Biochemist: The target is a DUF6876 domain-containing protein from Burkholderiaceae: MSNAQQPITNGNDENRGGSSAPQALTTADDATHLKDGTIDANNLRTALRHFTGTENLYGLGVLFRNAVYTDGVHFLIQSAQCAWFVTDSMAWVAQKVPGRNYDDGFMTVELHPQADGGAELLITDGNGKTLYTQRYTSHTFPLNEGIKLYAVWGETSRGPCWYLMLTSEY

The starting nanobody, numbered sequentially, is: EVQLVESGGGLVQPGGSLRLSCAASGFTFRHAGMSWVRQAPGKGLEWIGRIDPGSDTEYNPSLQSLVTISRDNSKNTLYLQMNSLRAEDTATYYCAREDFLTRSNDYWGQGTTVTVSS

A model of the two together, with the target as the first chain:
């Protein structure tokens, strides 16, 4: 049994007001995997399209106090086992604080699998400017086209945060 | 302080094309999702479509073959391209800024009027 990449999230999940919806999502998560535990890419693509907004926000722990992620990203982390991508991305993004060391409140966060079996993490301003890149010599992401997420600076009850979300959730 | 100013309306013949513009100021345009909405005389608001900060678009299914929404972040300008115009496309056309937290429009322009008539 391989160890899954651990998400940075830390317990915010257990206190989401009873989480009445997650049991139905667990059934959908089961539909994204084959009997041997590998991910069915087409089912994952289909399931991701269902996320058009978020009911819950999930924290990324003490190292990322100004960052949260949505239901869609939560699902993605579990079903694609991609906490490594999310953690690495937010390690860079969360260092940027609009109005202090960053002029903007929007970024794209992208994973681009490469033909050589590696992948590129790419962070942009959403307007053609590359802000950060990181190379992986190998990876386990199940979608050959990779994925694009949005990081959006916005208010929470505890102050402003980066929200990491699927593009369909914007 | 937020301002949205639509322009490009006017009289156009049936079958014609028209491009509307929405000039934005008072906020960081490239952060914002933007929408187009229209209101025909004596009718309610009809959503046309939207474009998000990453330039992904979504359209009212009844209009999607006739309209294209685009943006130019360097000019802080939103566009609506309309083709094959008919008399029923006569309306006041509004741009609006979206609030991503509520997923609703929080600021609206004054509108520009399009009249499709022979």
């Amino acid at each position: 049994m391989s160890n899954a990449q651990q998400p940075i999230t830390n317990g915010n999940d257990e206190n989401r007001g009873g989480s009445s919806a997650p049991q139905a999502l667990t059934t959908a998560d089961d539909a994204t995997h084959l009997k041997d535990g590998t991910i069915d890419a087409n089912n994952l693509r289909t399931a991701l399209r269902h996320f058009t907004g978020t009911e819950n926000l999930y924290g990324l722990g003490v190292l990322f106090r100004n960052a949260v992620y949505t239901d869609g990203v939560h699902f993605l982390i579990q079903s694609a086992q991609c906490a490594w991508f999310v953690t690495d991305s937010m390690a860079w993004v969360a260092q940027k604080v609009p109005g202090r060391n960053y002029d903007d409140g929007f970024m794209t966060v992208e994973l681009h699998p490469q033909a050589d079996g590696g992948a590129e993490l790419l962070i942009t301003d959403g307007n053609g400017k590359t802000l950060y890149t990181q190379r992986y010599t190998s990876h386990t992401f199940p979608l050959n086209e990779g994925i694009k997420l949005y990081a959006v600076w916005g208010e929470t009850s505890r102050g402003p945060c980066w929200y990491l979300m699927l593009t369909s959730e914007y | 302080e937020v301002q949205l100013v639509e322009s490009g309306g006017g009289l156009v013949q049936p079958g014609g094309s028209l491009r509307l513009s929405c000039a934005a100021s008072g906020f960081t345009f490239r952060h914002a999702g933007m929408s187009w909405v229209r209101q025909a005389p004596g009718k309610g608001l009809e959503w046309i479509g939207r474009i998000d900060p990453g330039s992904d678009t979504e359209y009212n299914p009844s209009l999607q073959s006739l309209v294209t929404i685009s943006r130019d972040n360097s000019k802080n300008t939103l566009y609506l391209q309309m083709n094959s115009l008919r008399a029923e496309d006569t309306a006041t056309y509004y741009c609006a800024r979206e609030d991503f937290l509520t997923r609703s429009n929080d600021y609206w322009g004054q509108g520009t009027t399009v009249t499709v008539s022979s």

Structural biologist: Every structure and effect here comes from prediction rather than measurement.

Biochemist: Might swapping the binder's histidine 31 to asparagine weaken binding?

Structural biologist: No, it is predicted to bind better, and becomes the parent. In CDR1, histidine hydrogen-bonds to the target's Asp104, Gly105 and Tyr170, while asparagine rests against Asp104 and Phe106. These contacts don't readily explain the gain.

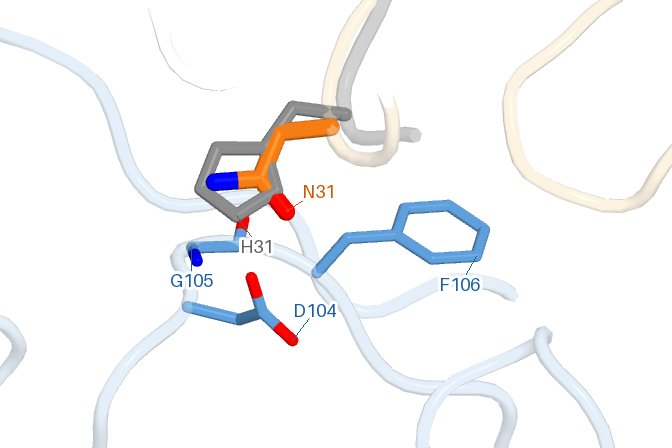
Histidine 31 (gray) to asparagine (orange), with target Asp104, Gly105 and Phe106 (blue). Here and below, any dashes link polar atoms that lie close in one sampled model; the discussion ignores those that don't recur across predictions.

Biochemist: Claim: aspartate 56 to tryptophan improves on the parent. Agree?

Structural biologist: Disagree; predicted binding is far worse. This CDR2 aspartate hydrogen-bonds to target Tyr150. The mutant has no reliable pose, perhaps because tryptophan is too bulky here.

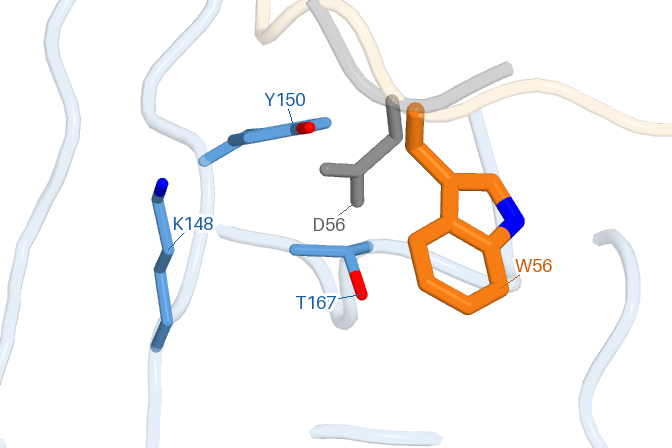
Aspartate 56 to tryptophan, with target Lys148, Tyr150 and Thr167.

Biochemist: How would you classify arginine 50 to glutamate plus arginine 103 to leucine?

Structural biologist: Sharply decreased predicted binding. Arg50 in CDR2 grazes target Tyr170, and Arg103 in CDR3 hydrogen-bonds to the target backbone at Thr52, Glu169 and Tyr170. The mutant cannot be placed confidently, and either swap could be responsible.

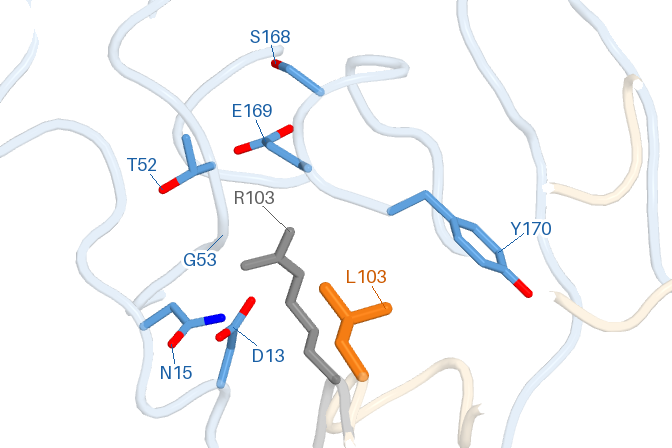
Arginine 103 to leucine, overlaid on the parent's pose, with target Thr52, Glu169 and Tyr170.

Biochemist: Suppose we swap glutamate 98 to tyrosine. An upgrade?

Structural biologist: Yes, a large predicted upgrade, and the new parent. Glutamate in CDR3 hardly reaches target Tyr170. Tyrosine packs against it and hydrogen-bonds to its backbone, while binder Arg50 also closes in. The ring probably helps enclose this terminal residue.

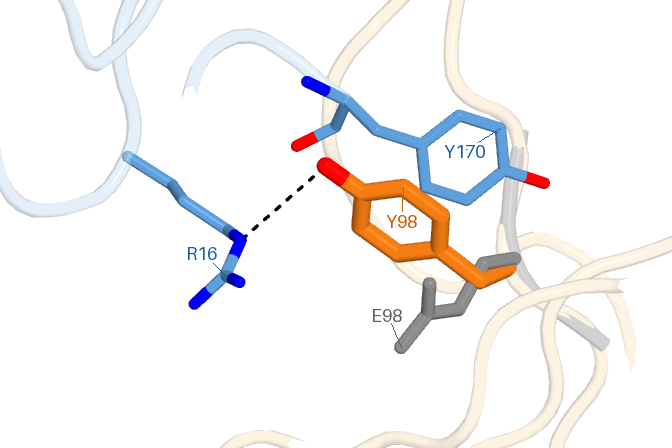
Glutamate 98 to tyrosine, with target Arg16 and Tyr170.

Biochemist: Verdict on aspartate 99 to tyrosine?

Structural biologist: Neutral in the prediction, so the parent stays. This CDR3 aspartate has no steady target contact, and tyrosine only brushes target Glu155 in a shifted pose. Neither seems to contribute much.

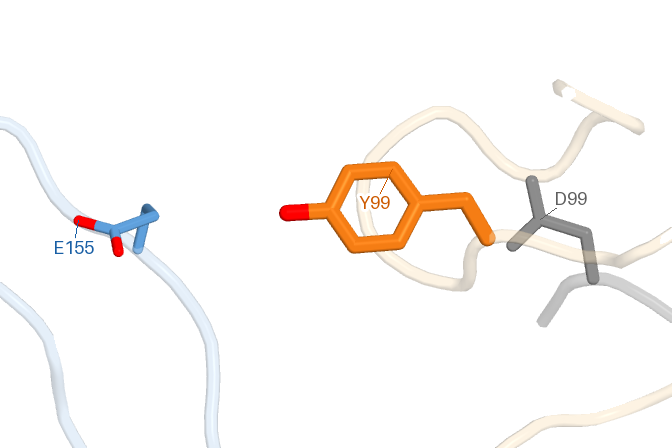
Aspartate 99 to tyrosine, with target Glu155.

Biochemist: True or false: arginine 103 to lysine would outperform the parent.

Structural biologist: False; a tie is predicted, and arginine stays. It hydrogen-bonds to the target backbone at Thr52 and Tyr170, near the like-charged Arg16. The pose shifts, but lysine keeps those bonds and reaches Glu169, suggesting either positive donor serves.

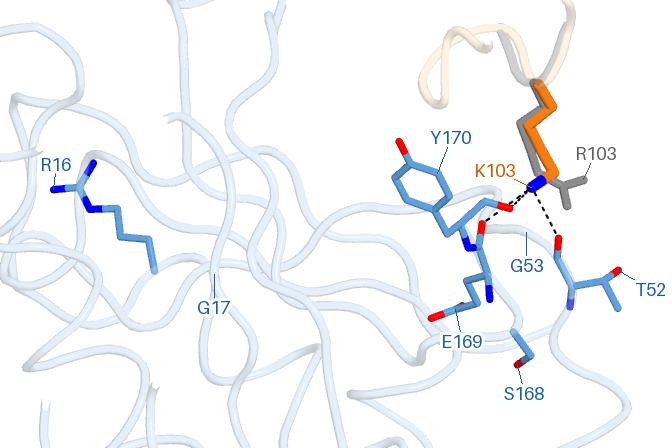
Arginine 103 to lysine, with target Arg16, Thr52, Glu169 and Tyr170.

Biochemist: Might aspartate 56 to tryptophan with arginine 103 to asparagine bind more poorly?

Structural biologist: Yes, far poorer binding is expected, with no dependable pose. The parent's Asp56 forms a salt bridge with target Lys148, which tryptophan cannot, and asparagine may fall short of the target backbone. The tryptophan already hurt alone, so asparagine's share is unknown.

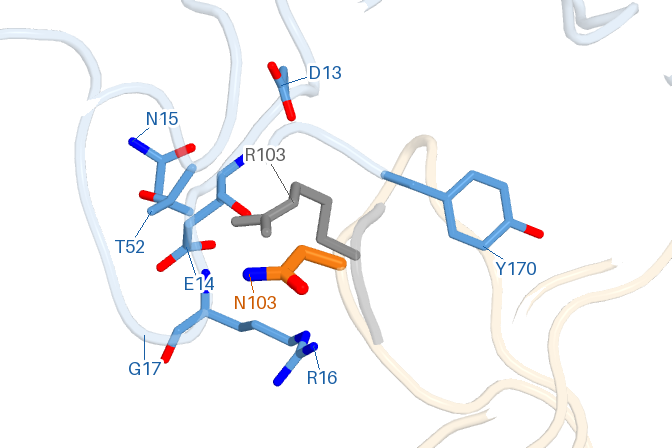
Arginine 103 to asparagine, overlaid on the parent's pose, with target Arg16, Thr52 and Tyr170.

Biochemist: Claim: asparagine 31 to phenylalanine makes a better binder. Agree?

Structural biologist: Disagree; it is predicted to bind worse. In this parent, asparagine hydrogen-bonds to the backbone of target Gly105. Phenylalanine lies against target Asp103, Asp104 and Gly105 in a shifted pose without that bond. A nonpolar ring probably suits this acidic loop poorly.

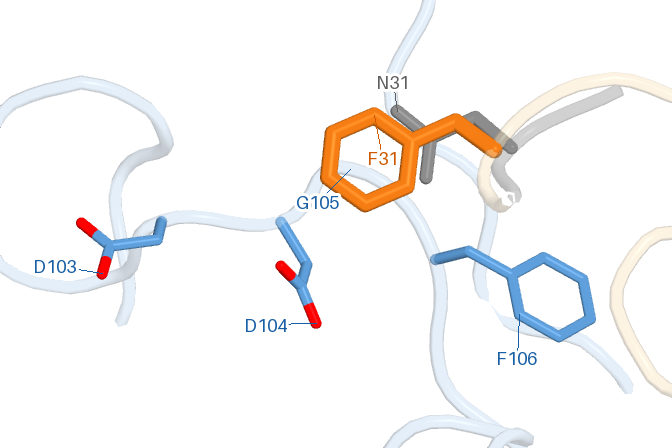
Asparagine 31 to phenylalanine, with target Asp103, Asp104 and Gly105.

Biochemist: Is binding increased, decreased or unchanged by tyrosine 98 to glycine?

Structural biologist: Greatly decreased, as modelled. The packing and hydrogen bond to target Tyr170 vanish and the pose moves. Binder Arg50 also loses its packing there, and Asn31 its bond to target Gly105, so Tyr98 seems to steady the wider interface.

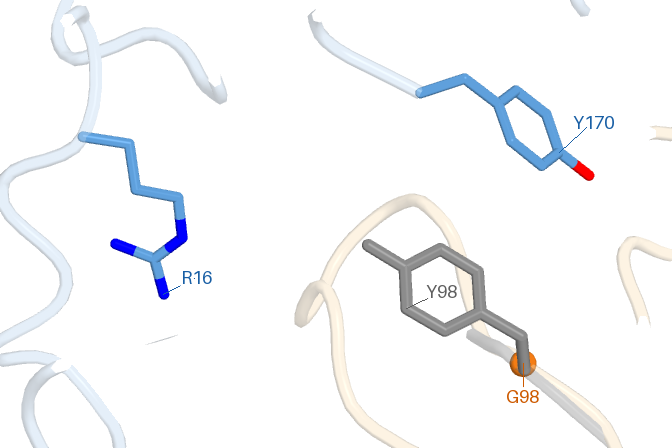
Tyrosine 98 to glycine, with target Arg16 and Tyr170.

Biochemist: Would aspartate 56 to threonine be an upgrade?

Structural biologist: No, a predicted downgrade. In a shifted pose, threonine retains the hydrogen bond to target Tyr150 but loses the salt bridge to Lys148, suggesting the negative charge matters.

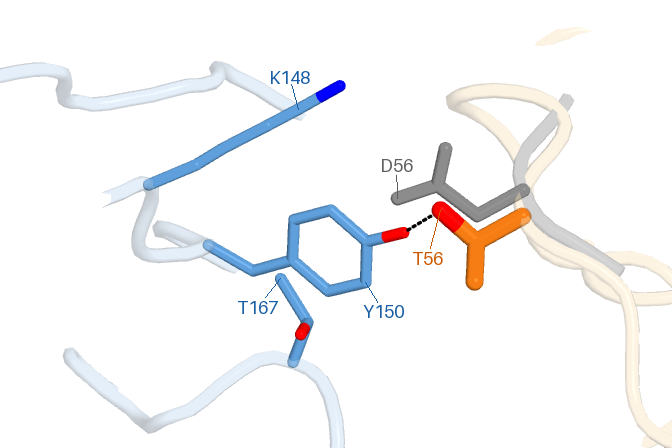
Aspartate 56 to threonine, with target Lys148 and Tyr150.

Biochemist: Your verdict on glycine 33 to phenylalanine?

Structural biologist: Highly detrimental, by prediction. The backbone of this CDR1 glycine hydrogen-bonds to target Tyr170. No convincing pose emerges for the mutant, probably because such a close approach leaves no room for a ring.

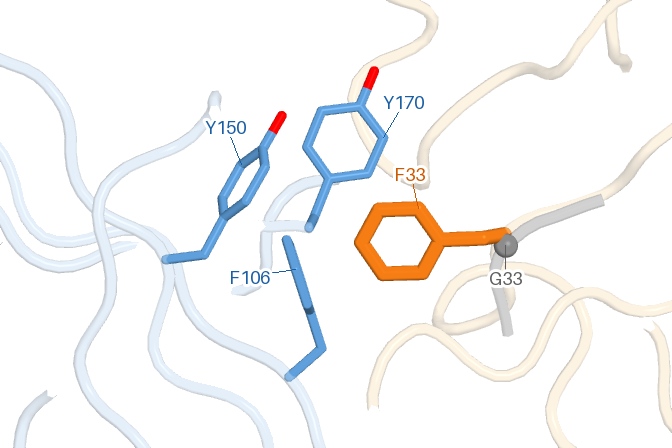
Glycine 33 to phenylalanine, with target Phe106, Tyr150 and Tyr170.

Biochemist: True or false: arginine 50 to valine plus proline 53 to phenylalanine would beat the parent.

Structural biologist: False; it is expected to fall far behind. Both original CDR2 residues press against target Tyr170, and proline also meets Phe106. Reshaping them may spoil that fit, but the mutant's placement is uncertain and the swaps cannot be separated.

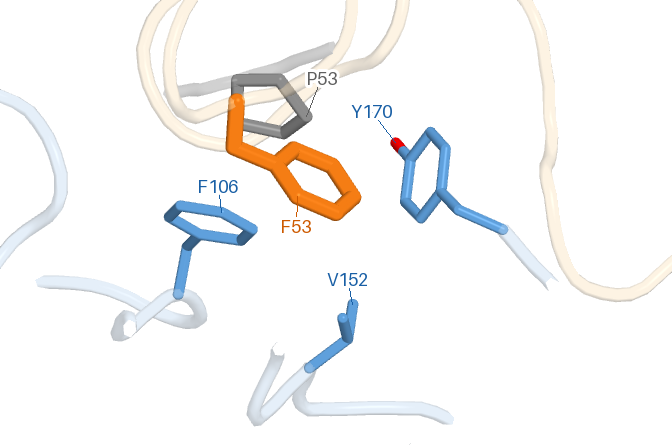
Proline 53 to phenylalanine, overlaid on the parent's pose, with target Phe106, Val152 and Tyr170.

Biochemist: Might arginine 30 to lysine with phenylalanine 100 to tyrosine weaken binding?

Structural biologist: Yes, much weaker binding is expected. Lysine in CDR1 preserves the salt bridge to target Asp104. In CDR3, tyrosine still meets target Val152, Met165 and Tyr170, but loses Trp153, Gly154 and Tyr163. As the pose shifts, binder Tyr98 loses its bond to the target's Tyr170 backbone, while Arg50 gains one. The added hydroxyl may suit this largely nonpolar patch poorly, though this pair alone cannot show that.

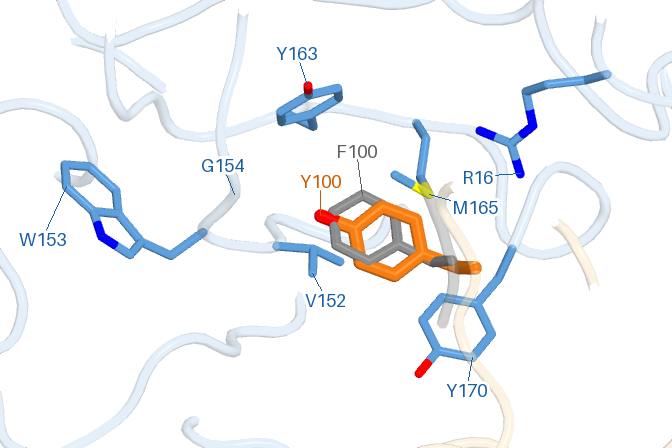
Phenylalanine 100 to tyrosine, with target Val152, Tyr163, Met165 and Tyr170.

Biochemist: Claim: alanine 32 to tyrosine plus glycine 54 to aspartate binds better. Agree?

Structural biologist: Agree, in the prediction, and it becomes the parent. Either CDR1 residue at 32 only skims target Tyr170. In CDR2, glycine scarcely meets the target, whereas aspartate nestles against Phe106, Thr108 and Gly126, pairs with Lys148 and hydrogen-bonds to Tyr150. The pose shifts, and binder Asp56 loses its own bond to Tyr150. The new contacts center on Asp54, but neither swap is tested alone.

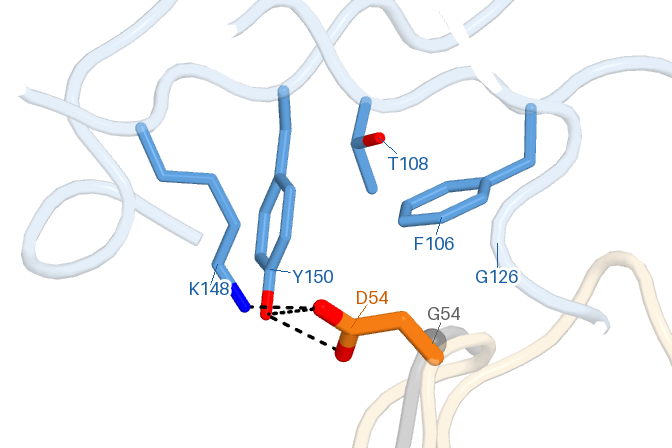
Glycine 54 to aspartate, with target Phe106, Thr108, Gly126, Lys148 and Tyr150.

Biochemist: Classify arginine 30 to histidine together with arginine 103 to glycine.

Structural biologist: Strongly decreased predicted binding, without a trustworthy pose. Mostly uncharged histidine is unlikely to keep the salt bridge to target Asp104, and glycine has no side chain to reach the target backbone. Either loss could matter.

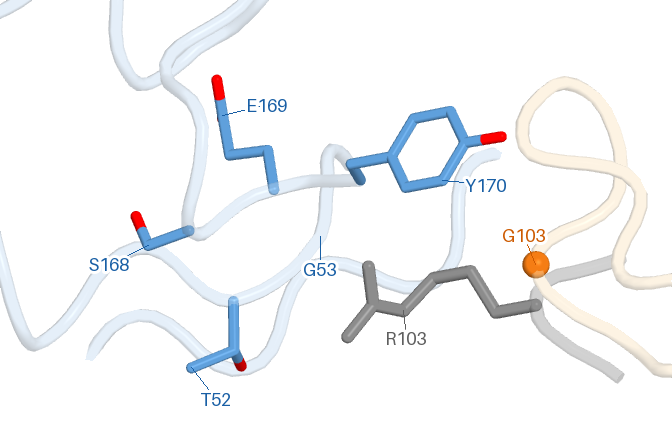
Arginine 103 to glycine, overlaid on the parent's pose, with target Thr52, Glu169 and Tyr170.

Biochemist: Suppose we swap only arginine 30 to lysine. An upgrade?

Structural biologist: No, the prediction is a wash, and arginine stays. Both residues lie against target Asp104 and form the salt bridge. That points to Tyr100 as the likely problem in the earlier pair, although the parent differs.

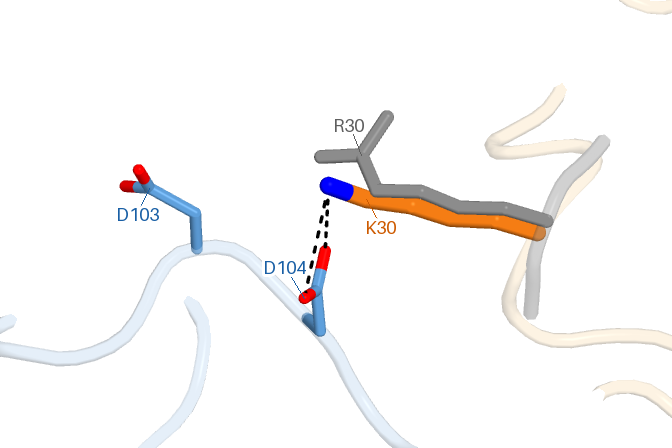
Arginine 30 to lysine, with target Asp103 and Asp104.

Biochemist: Which design ranks best overall?

Structural biologist: The one carrying Asn31, Tyr32, Asp54 and Tyr98, predicted to bind far better than the start: EVQLVESGGGLVQPGGSLRLSCAASGFTFRNYGMSWVRQAPGKGLEWIGRIDPDSDTEYNPSLQSLVTISRDNSKNTLYLQMNSLRAEDTATYYCARYDFLTRSNDYWGQGTTVTVSS

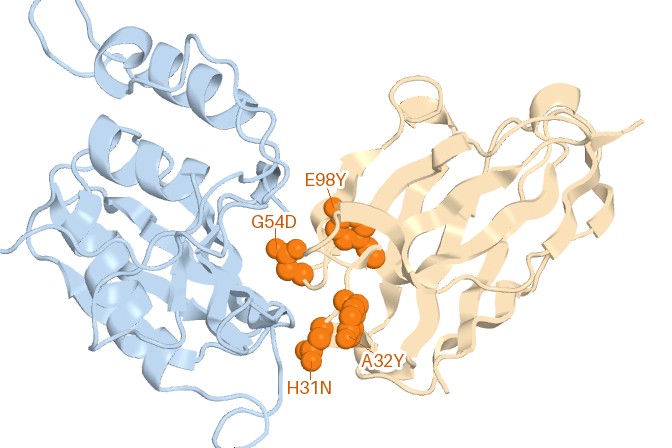
The final complex, with the target pale blue, the binder pale orange and changed side chains as orange spheres.

Biochemist: What does this target want from a binder?

Structural biologist: The predictions favor surrounding its terminal Tyr170 with the binder's Gly33, Arg50, Asp52, Pro53, Tyr98 and Phe100. Tyrosine at 98 supplies both a ring and a hydrogen bond, while phenylalanine at 100 also covers the nonpolar strand surface.

Around that core, they favor CDR2 aspartates facing target Lys148 and Tyr150, and a small polar residue at binder position 31. Arginine or lysine suits both position 30, opposite target Asp104, and position 103, which reaches the target backbone.

They disfavor bulky rings at binder positions 31, 33 and 56, removing the charge at 56 or the ring at 98, and probably adding a hydroxyl at 100.